# Mutating a minibinder against ribosomal protein bS6

The target, bacterial small ribosomal subunit protein bS6: MNYYESIFILNPELSPEETEKIKETMSEVVRKQGGEIHIVDDWGVKKLAYDVKKHKKGRYVLMQFLGSGGVLHELERNYRVNDSVIKFMSLRIEKEALQTASLKQGEESLSGTPPQQAEMRDS

The starting binder, 66 residues long: NKELKKALKKIKESFLRLKREEMIEFLEGGEGPFPSEKARKELEEFFNKAWRKLQKIIKKIEEANQ

A model of the two together, with the target as the first chain:
Amino acid sequence: MNYYESIFILNPELSPEETEKIKETMSEVVRKQGGEIHIVDDWGVKKLAYDVKKHKKGRYVLMQFLGSGGVLHELERNYRVNDSVIKFMSLRIEKEALQTASLKQGEESLSGTPPQQAEMRDS
Amino acid sequence: NKELKKALKKIKESFLRLKREEMIEFLEGGEGPFPSEKARKELEEFFNKAWRKLQKIIKKIEEANQ
Repeated sequence: MNYYESIFILNPELSPEETEKIKETMSEVVRKQGGEIHIVDDWGVKKLAYDVKKHKKGRYVLMQFLGSGGVLHELERNYRVNDSVIKFMSLRIEKEALQTASLKQGEESLSGTPPQQAEMRDS
Repeated sequence: NKELKKALKKIKESFLRLKREEMIEFLEGGEGPFPSEKARKELEEFFNKAWRKLQKIIKKIEEANQ
């Protein structure tokens, strides 16, 4: 069992309902393969530095989960076959690199500003 | 002591934020919709090595503080 961090970029033209459905679908893939979701953190729509499939923008979603390499492999297979997933990348991480303390804080931040943006100003 | 533990926690959080900024730049800068396995592995190794070094430094500081 390993911890993973996975970022995927969604079609920005999706409705909020369609967006939530895809996030839930990907979470179900992890759980069906015997994994466990740590966090699903939606960062909102951002400009892409390079057009991909005619899109200039994308919605960024971070997922962190516990699973086997088979869980990650199946998750990425589901990314590849989903027309709404523009780009993705997944990395194995150490348990201590999981987002801190409150598993739900990232999603509950409905102010539109992720916590990590505030910390950039202190450097 | 409490101030030291808070500072170490902030350092860990800053590392994770910078890692995510690098992941975003990597995703935005790639020409294809999917990263090459080699590029992904190299980034993964880079971050994990850096994270492990940071954890070792934090442990040394905590041990020196008893």

The site spans a sheet of target strands, with adjoining loops and helices. The binder's first helix sets M23, I24, F26 and L27 against target residues including I7, I9, W43, Y60 and M89, while its K19 and R20 form salt bridges with target E5. A binder loop meets target R80 and K87 to M89, and the second helix runs along target M89 to A97.

All structures and binding effects here are inferred by computation rather than observed. Each candidate is made from, and compared with, the best design so far, called the template.

## E44Y

Q: Is predicted binding diminished in the E44Y candidate?

A: Yes, greatly. In the template, E44 of the binder's second helix lies against target L91 and R92 and hydrogen-bonds to the R92 backbone. With tyrosine, the binder has no reliable placement. A bulky, neutral ring probably cannot reproduce glutamate's fit at the strand's edge.

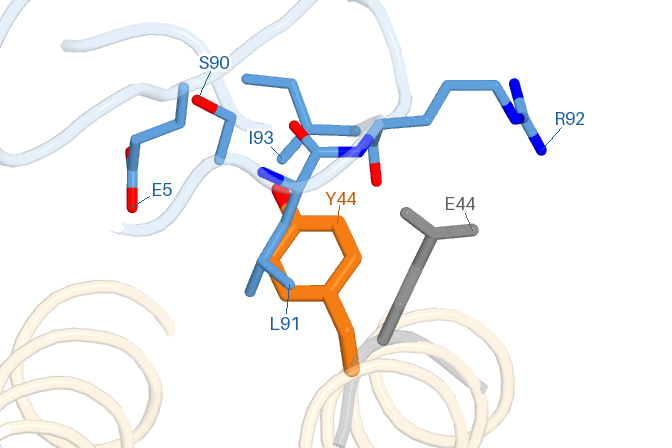
E44Y laid onto the template's pose, with the old side chain gray, the new one orange and target E5 and S90 to I93 blue. Each close-up shows one of several predicted models, with close polar atoms joined by dashes; the text goes by what most predictions agree on, which may be fewer bonds.

## F26I + E44R

Q: Does F26I + E44R make this a weaker binder in the model?

A: Yes, much weaker, and no dependable pose emerges. Binder F26, in the first helix, normally rests on target M89. Arginine at 44 cannot accept a backbone hydrogen bond and brings positive charge near target R92, though either mutation could be responsible.

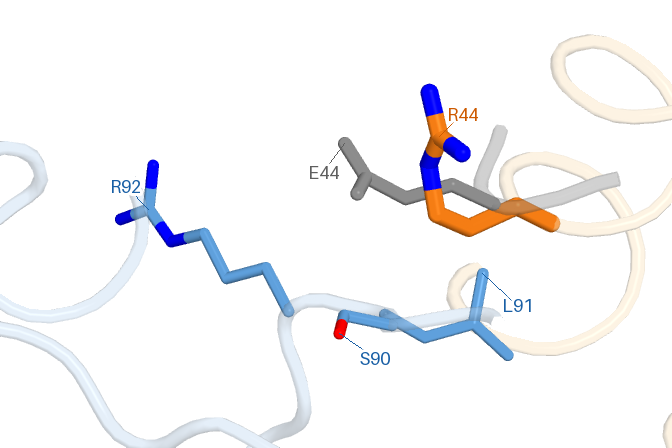
E44R beside target S90, L91 and R92.

## E21M + E44R

Q: What is the expected binding outcome of E21M + E44R?

A: Probably much poorer binding, with the pose uncertain. Binder E21 has no lasting target contact, so suspicion falls on the repeated charge reversal at 44.

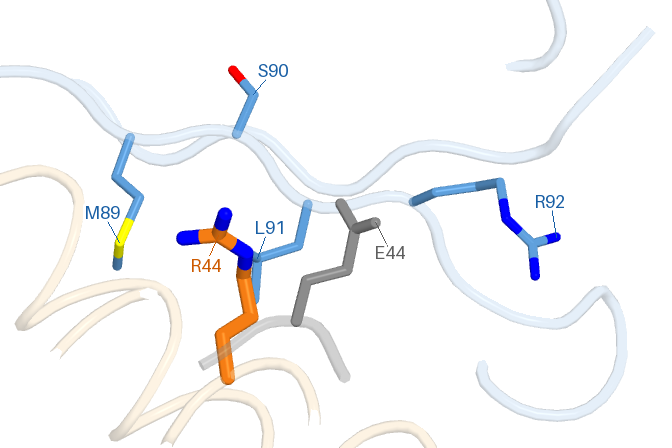
E44R laid onto the template's pose, near target M89 to R92.

## R20D + L27V

Q: Is R20D + L27V predicted to undermine what the template does well?

A: Yes, severely, leaving no credible pose. Binder R20 pairs with target E5, leans on W43 and hydrogen-bonds to Q99; aspartate would likely repel E5. Binder L27 nestles among target I9, K87, F88 and M89, where valine has less reach. Both changes may contribute.

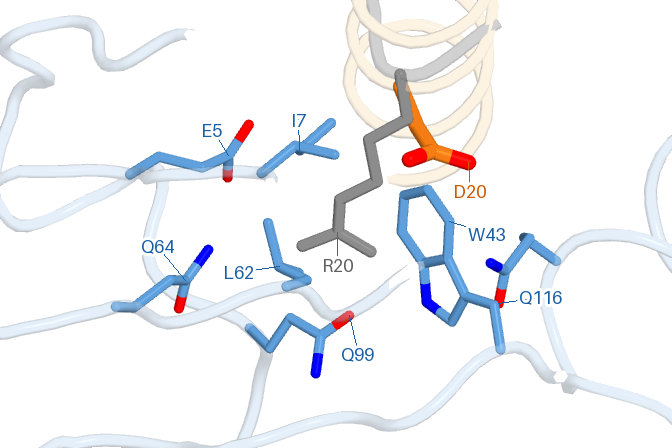
R20D laid onto the template's pose, among target residues including E5, W43 and Q99.

## R17T + E44L

Q: Is modelled binding diminished with R17T + E44L?

A: Yes, sharply, and the binder's position is unresolved. Binder R17 makes no steady contact. Leucine at 44 has no polar tip for the target R92 backbone, which makes it the likelier cause.

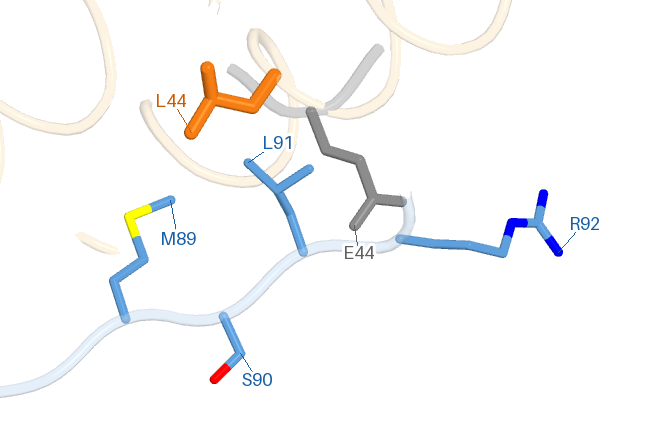
E44L beside target M89 to R92.

## E21M + F26A

Q: Does E21M + F26A give a weaker predicted binder?

A: Yes, far weaker, with no trustworthy pose. Binder E21 has no regular partner to lose, whereas alanine at 26 removes the large hydrophobic group beside target M89. That loss is the more plausible explanation.

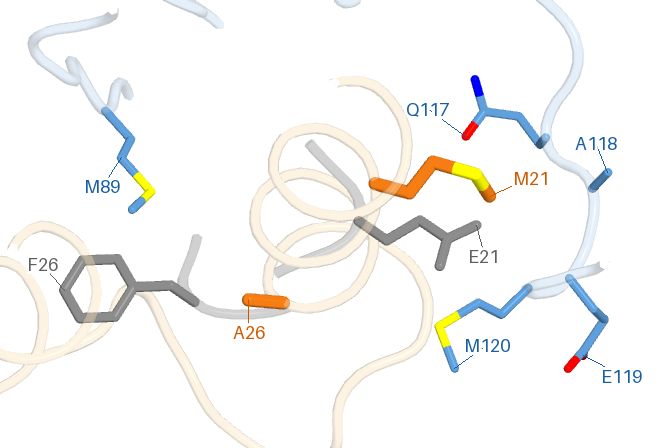
E21M + F26A with target M89 and Q117 to M120.

## F26G

Q: What binding outcome is expected from F26G?

A: Probably a large decline. This mutation alone leaves the binder without a reliable pose. F26 touches only target M89, so the effect may lie mainly within the binder: glycine removes hydrophobic bulk and tends to loosen helices.

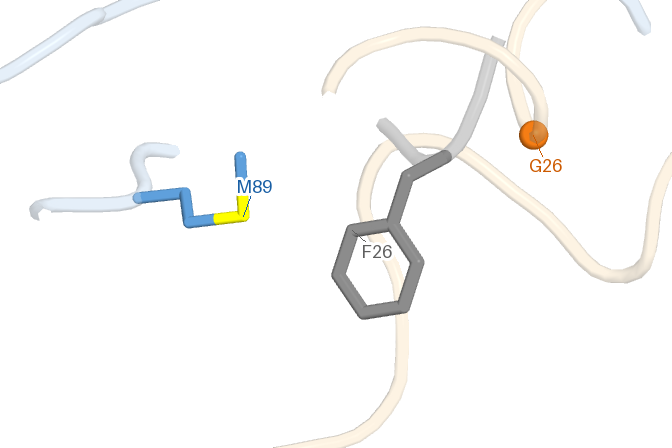
F26G beside target M89.

## F34L + E44A

Q: Does F34L + E44A undermine the template's predicted binding?

A: Yes, although a pose survives. In the binder's loop, L34 touches target K87 instead of R80 and F88, while G30 and P35 lose their contacts. Binder A44 keeps target L91 but lets go of R92. Binder R40 gains a salt bridge to target E76 and contact with M89, apparently too little to compensate.

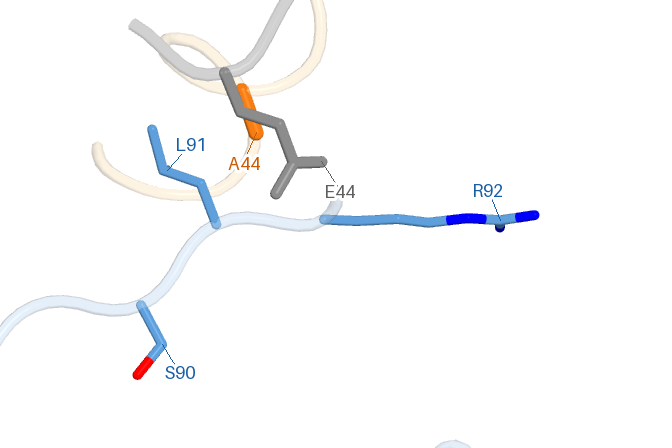
E44A beside target S90, L91 and R92.

## L27E

Q: Is computed binding diminished in the L27E candidate?

A: Yes, drastically, and no convincing pose remains. Binder L27 covers a largely nonpolar patch including target I9, F88 and M89. Burying a carboxylate there is probably too costly, even with target K87 nearby.

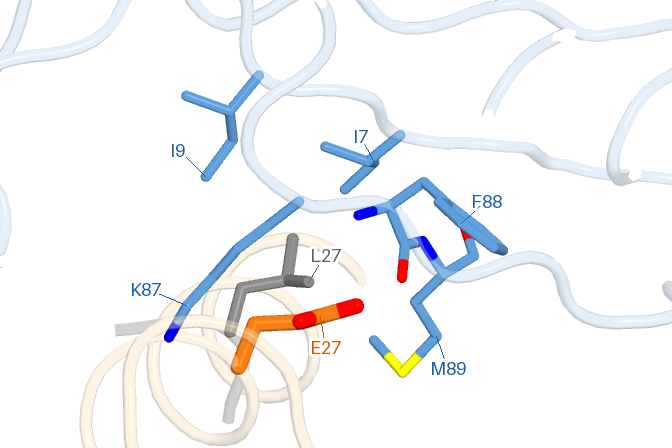
L27E laid onto the template's pose, among target I7, I9, K87, F88 and M89.

## K19V + M23L

Q: Is K19V + M23L predicted to make a weaker binder?

A: Yes, weaker. Binder V19 loses the salt bridge to target E5. Binder M23 spans target I7, M89 and L91, but the shorter, branched leucine only grazes M89. Binder L27 also slips off target I9, R20 trades target Q99 for the A97 backbone, and F47 picks up target I93. Lost charge pairing and thinner packing could both matter.

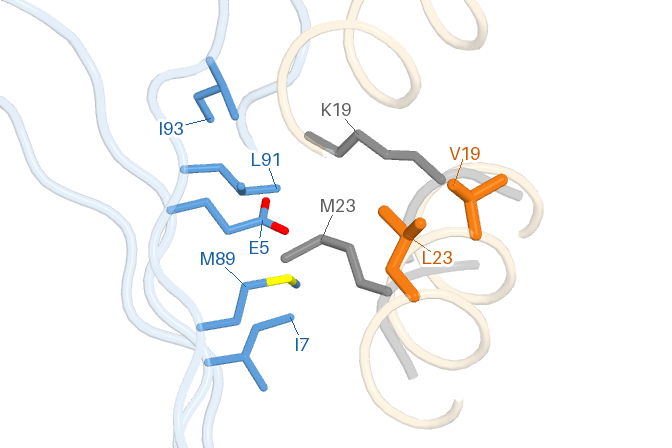
K19V + M23L with target E5, I7, M89, L91 and I93.

## K9E + G30S

Q: What is the expected binding outcome of K9E + G30S?

A: Probably improved binding, and this candidate becomes the template. Binder position 9 has no steady contact before or after, and S30 keeps glycine's backbone hydrogen bond to target K87. The contacts do not explain the gain. Serine might steady the loop, or the altered charge might help.

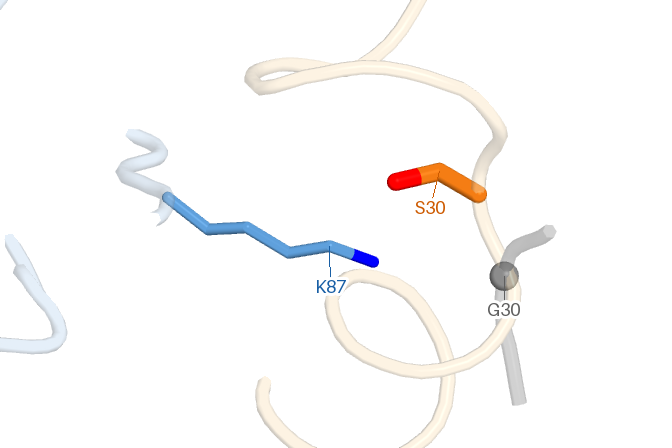
G30S beside target K87.

## L16V + F34L

Q: In the model, does L16V + F34L undermine the template's strengths?

A: Yes, it does. Binder V16 no longer reaches target A97, and L34 keeps target F88 but loses R80. Binder L27 adds target I7, yet the two smaller side chains seem to leave the interface's edges less well filled.

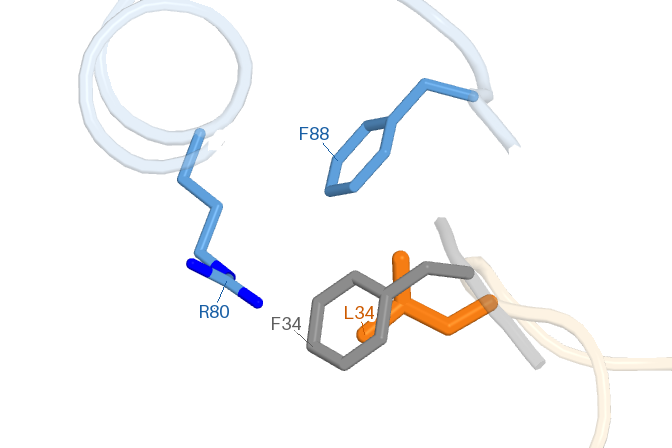
F34L with target R80 and F88.

## N48A + R52Q

Q: Is predicted binding diminished with N48A + R52Q?

A: No, it is about the same, and the template stays. Binder A48 gives up a hydrogen bond to the target R92 backbone and just brushes E94, while Q52 loses the E94 salt bridge. The pose shifts: binder M23 gains target S90, and I24 and L27 gain I7, while binder K19, I24 and L43 release target E5, Y60 and M89 respectively. The new packing may offset the losses.

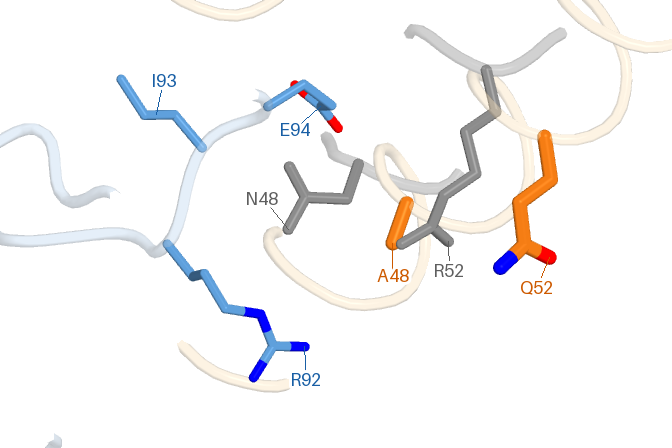
N48A + R52Q beside target R92, I93 and E94.

## P35G + E44I

Q: Does P35G + E44I make the binder weaker by prediction?

A: Yes, far weaker, with no secure placement. Glycine replaces a rigid binder proline that sits on target M89, and isoleucine at 44 cannot hydrogen-bond through its side chain to target R92. Their shares cannot be separated.

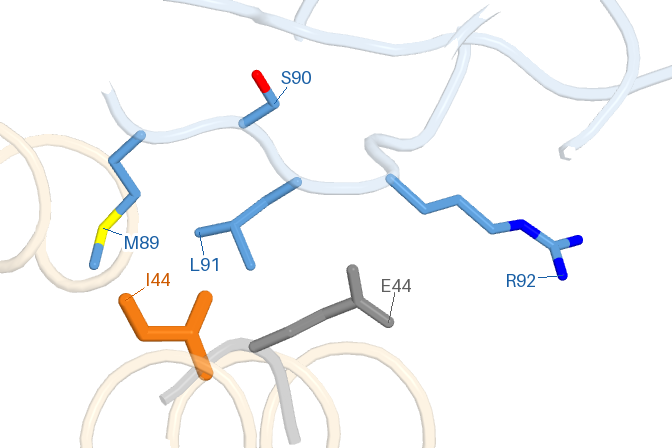
E44I beside target M89 to R92.

## K2I + L27F

Q: What binding outcome is expected from K2I + L27F?

A: Probably diminished binding. Binder position 2 stays out of steady contact. F27 keeps the backbone hydrogen bond to target K87 and packs against I7, I9, F88 and M89, but no longer K87. Binder E28 gains target A49, while F34 loses target R80. The larger ring may fit less well than leucine.

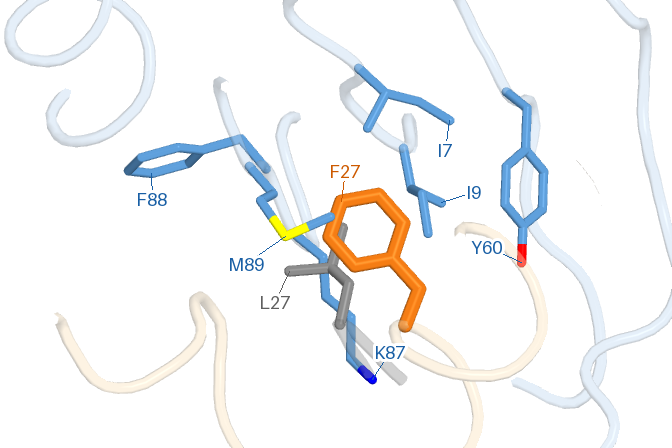
L27F among target I7, I9, Y60, K87, F88 and M89.

## W51F

Q: Is W51F predicted to undermine what the template does well?

A: No, it builds on it and becomes the template. In the binder's second helix, F51 covers target E94, E96 and A97 just as tryptophan does, and binder Q55 now reaches E96. The smaller ring may let this helix settle more snugly.

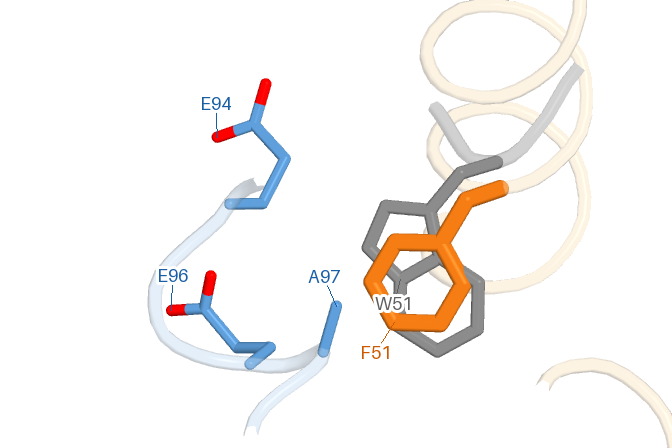
W51F against target E94, E96 and A97.

## I24V + F26L

Q: Is modelled binding diminished with I24V + F26L?

A: No, it is enhanced, and both mutations are carried forward. Binder V24 retains target W43 and Y60, L26 only skims target M89, and binder L43 gains target L91. Neither mutation can be credited alone. Close packing on M89 is evidently not required at 26; leucine, bulky and comfortable in helices, may supply structural support that isoleucine, alanine and glycine lack.

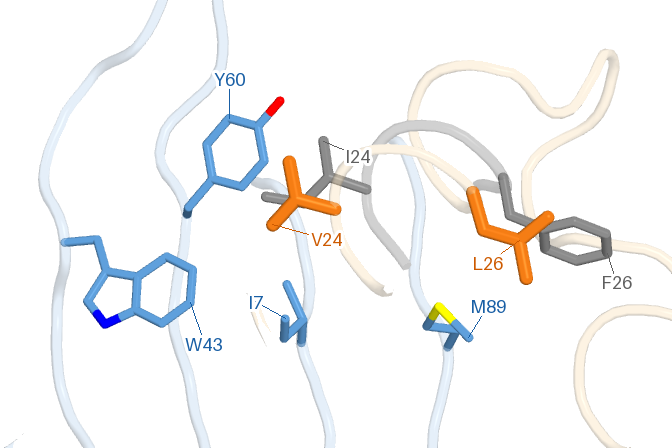
I24V + F26L with target I7, W43, Y60 and M89.

## The resulting design

The best design combines K9E + I24V + F26L + G30S + W51F. Its predicted binding is far better than the starting binder's, and its interface is modelled with confidence.

Its sequence: NKELKKALEKIKESFLRLKREEMVELLEGSEGPFPSEKARKELEEFFNKAFRKLQKIIKKIEEANQ

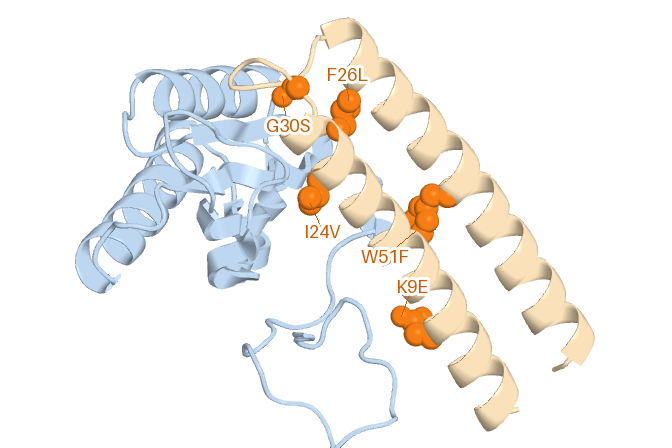
The final complex, with the target pale blue, the binder pale orange and side chains that differ from the start as orange spheres.

## What bS6 wants from a binder

The predictions favor a hydrophobic center on the target's sheet: flexible binder M23 across target I7, M89 and L91, compact V24 on target W43 and Y60, and L27 among target I9, F88 and M89. Glutamate at 27 is strongly disfavored, and candidates carrying valine or phenylalanine there also fall behind. Binder position 26 appears to need leucine or phenylalanine, and glycine should be avoided.

Around this center, the predictions favor positive binder residues at 19 and 20 facing target E5, and glutamate at 44 for the target R92 backbone. Every candidate that replaces E44 declines, least with small alanine, though only tyrosine is tested alone.

At the edges, the favored binder has L16 on target A97, S30 by target K87, F34 against target R80 and F88, P35 on target M89, and phenylalanine rather than tryptophan at 51. Binder N48 and R52 look more negotiable, since replacing both shifts the pose with little change in predicted binding.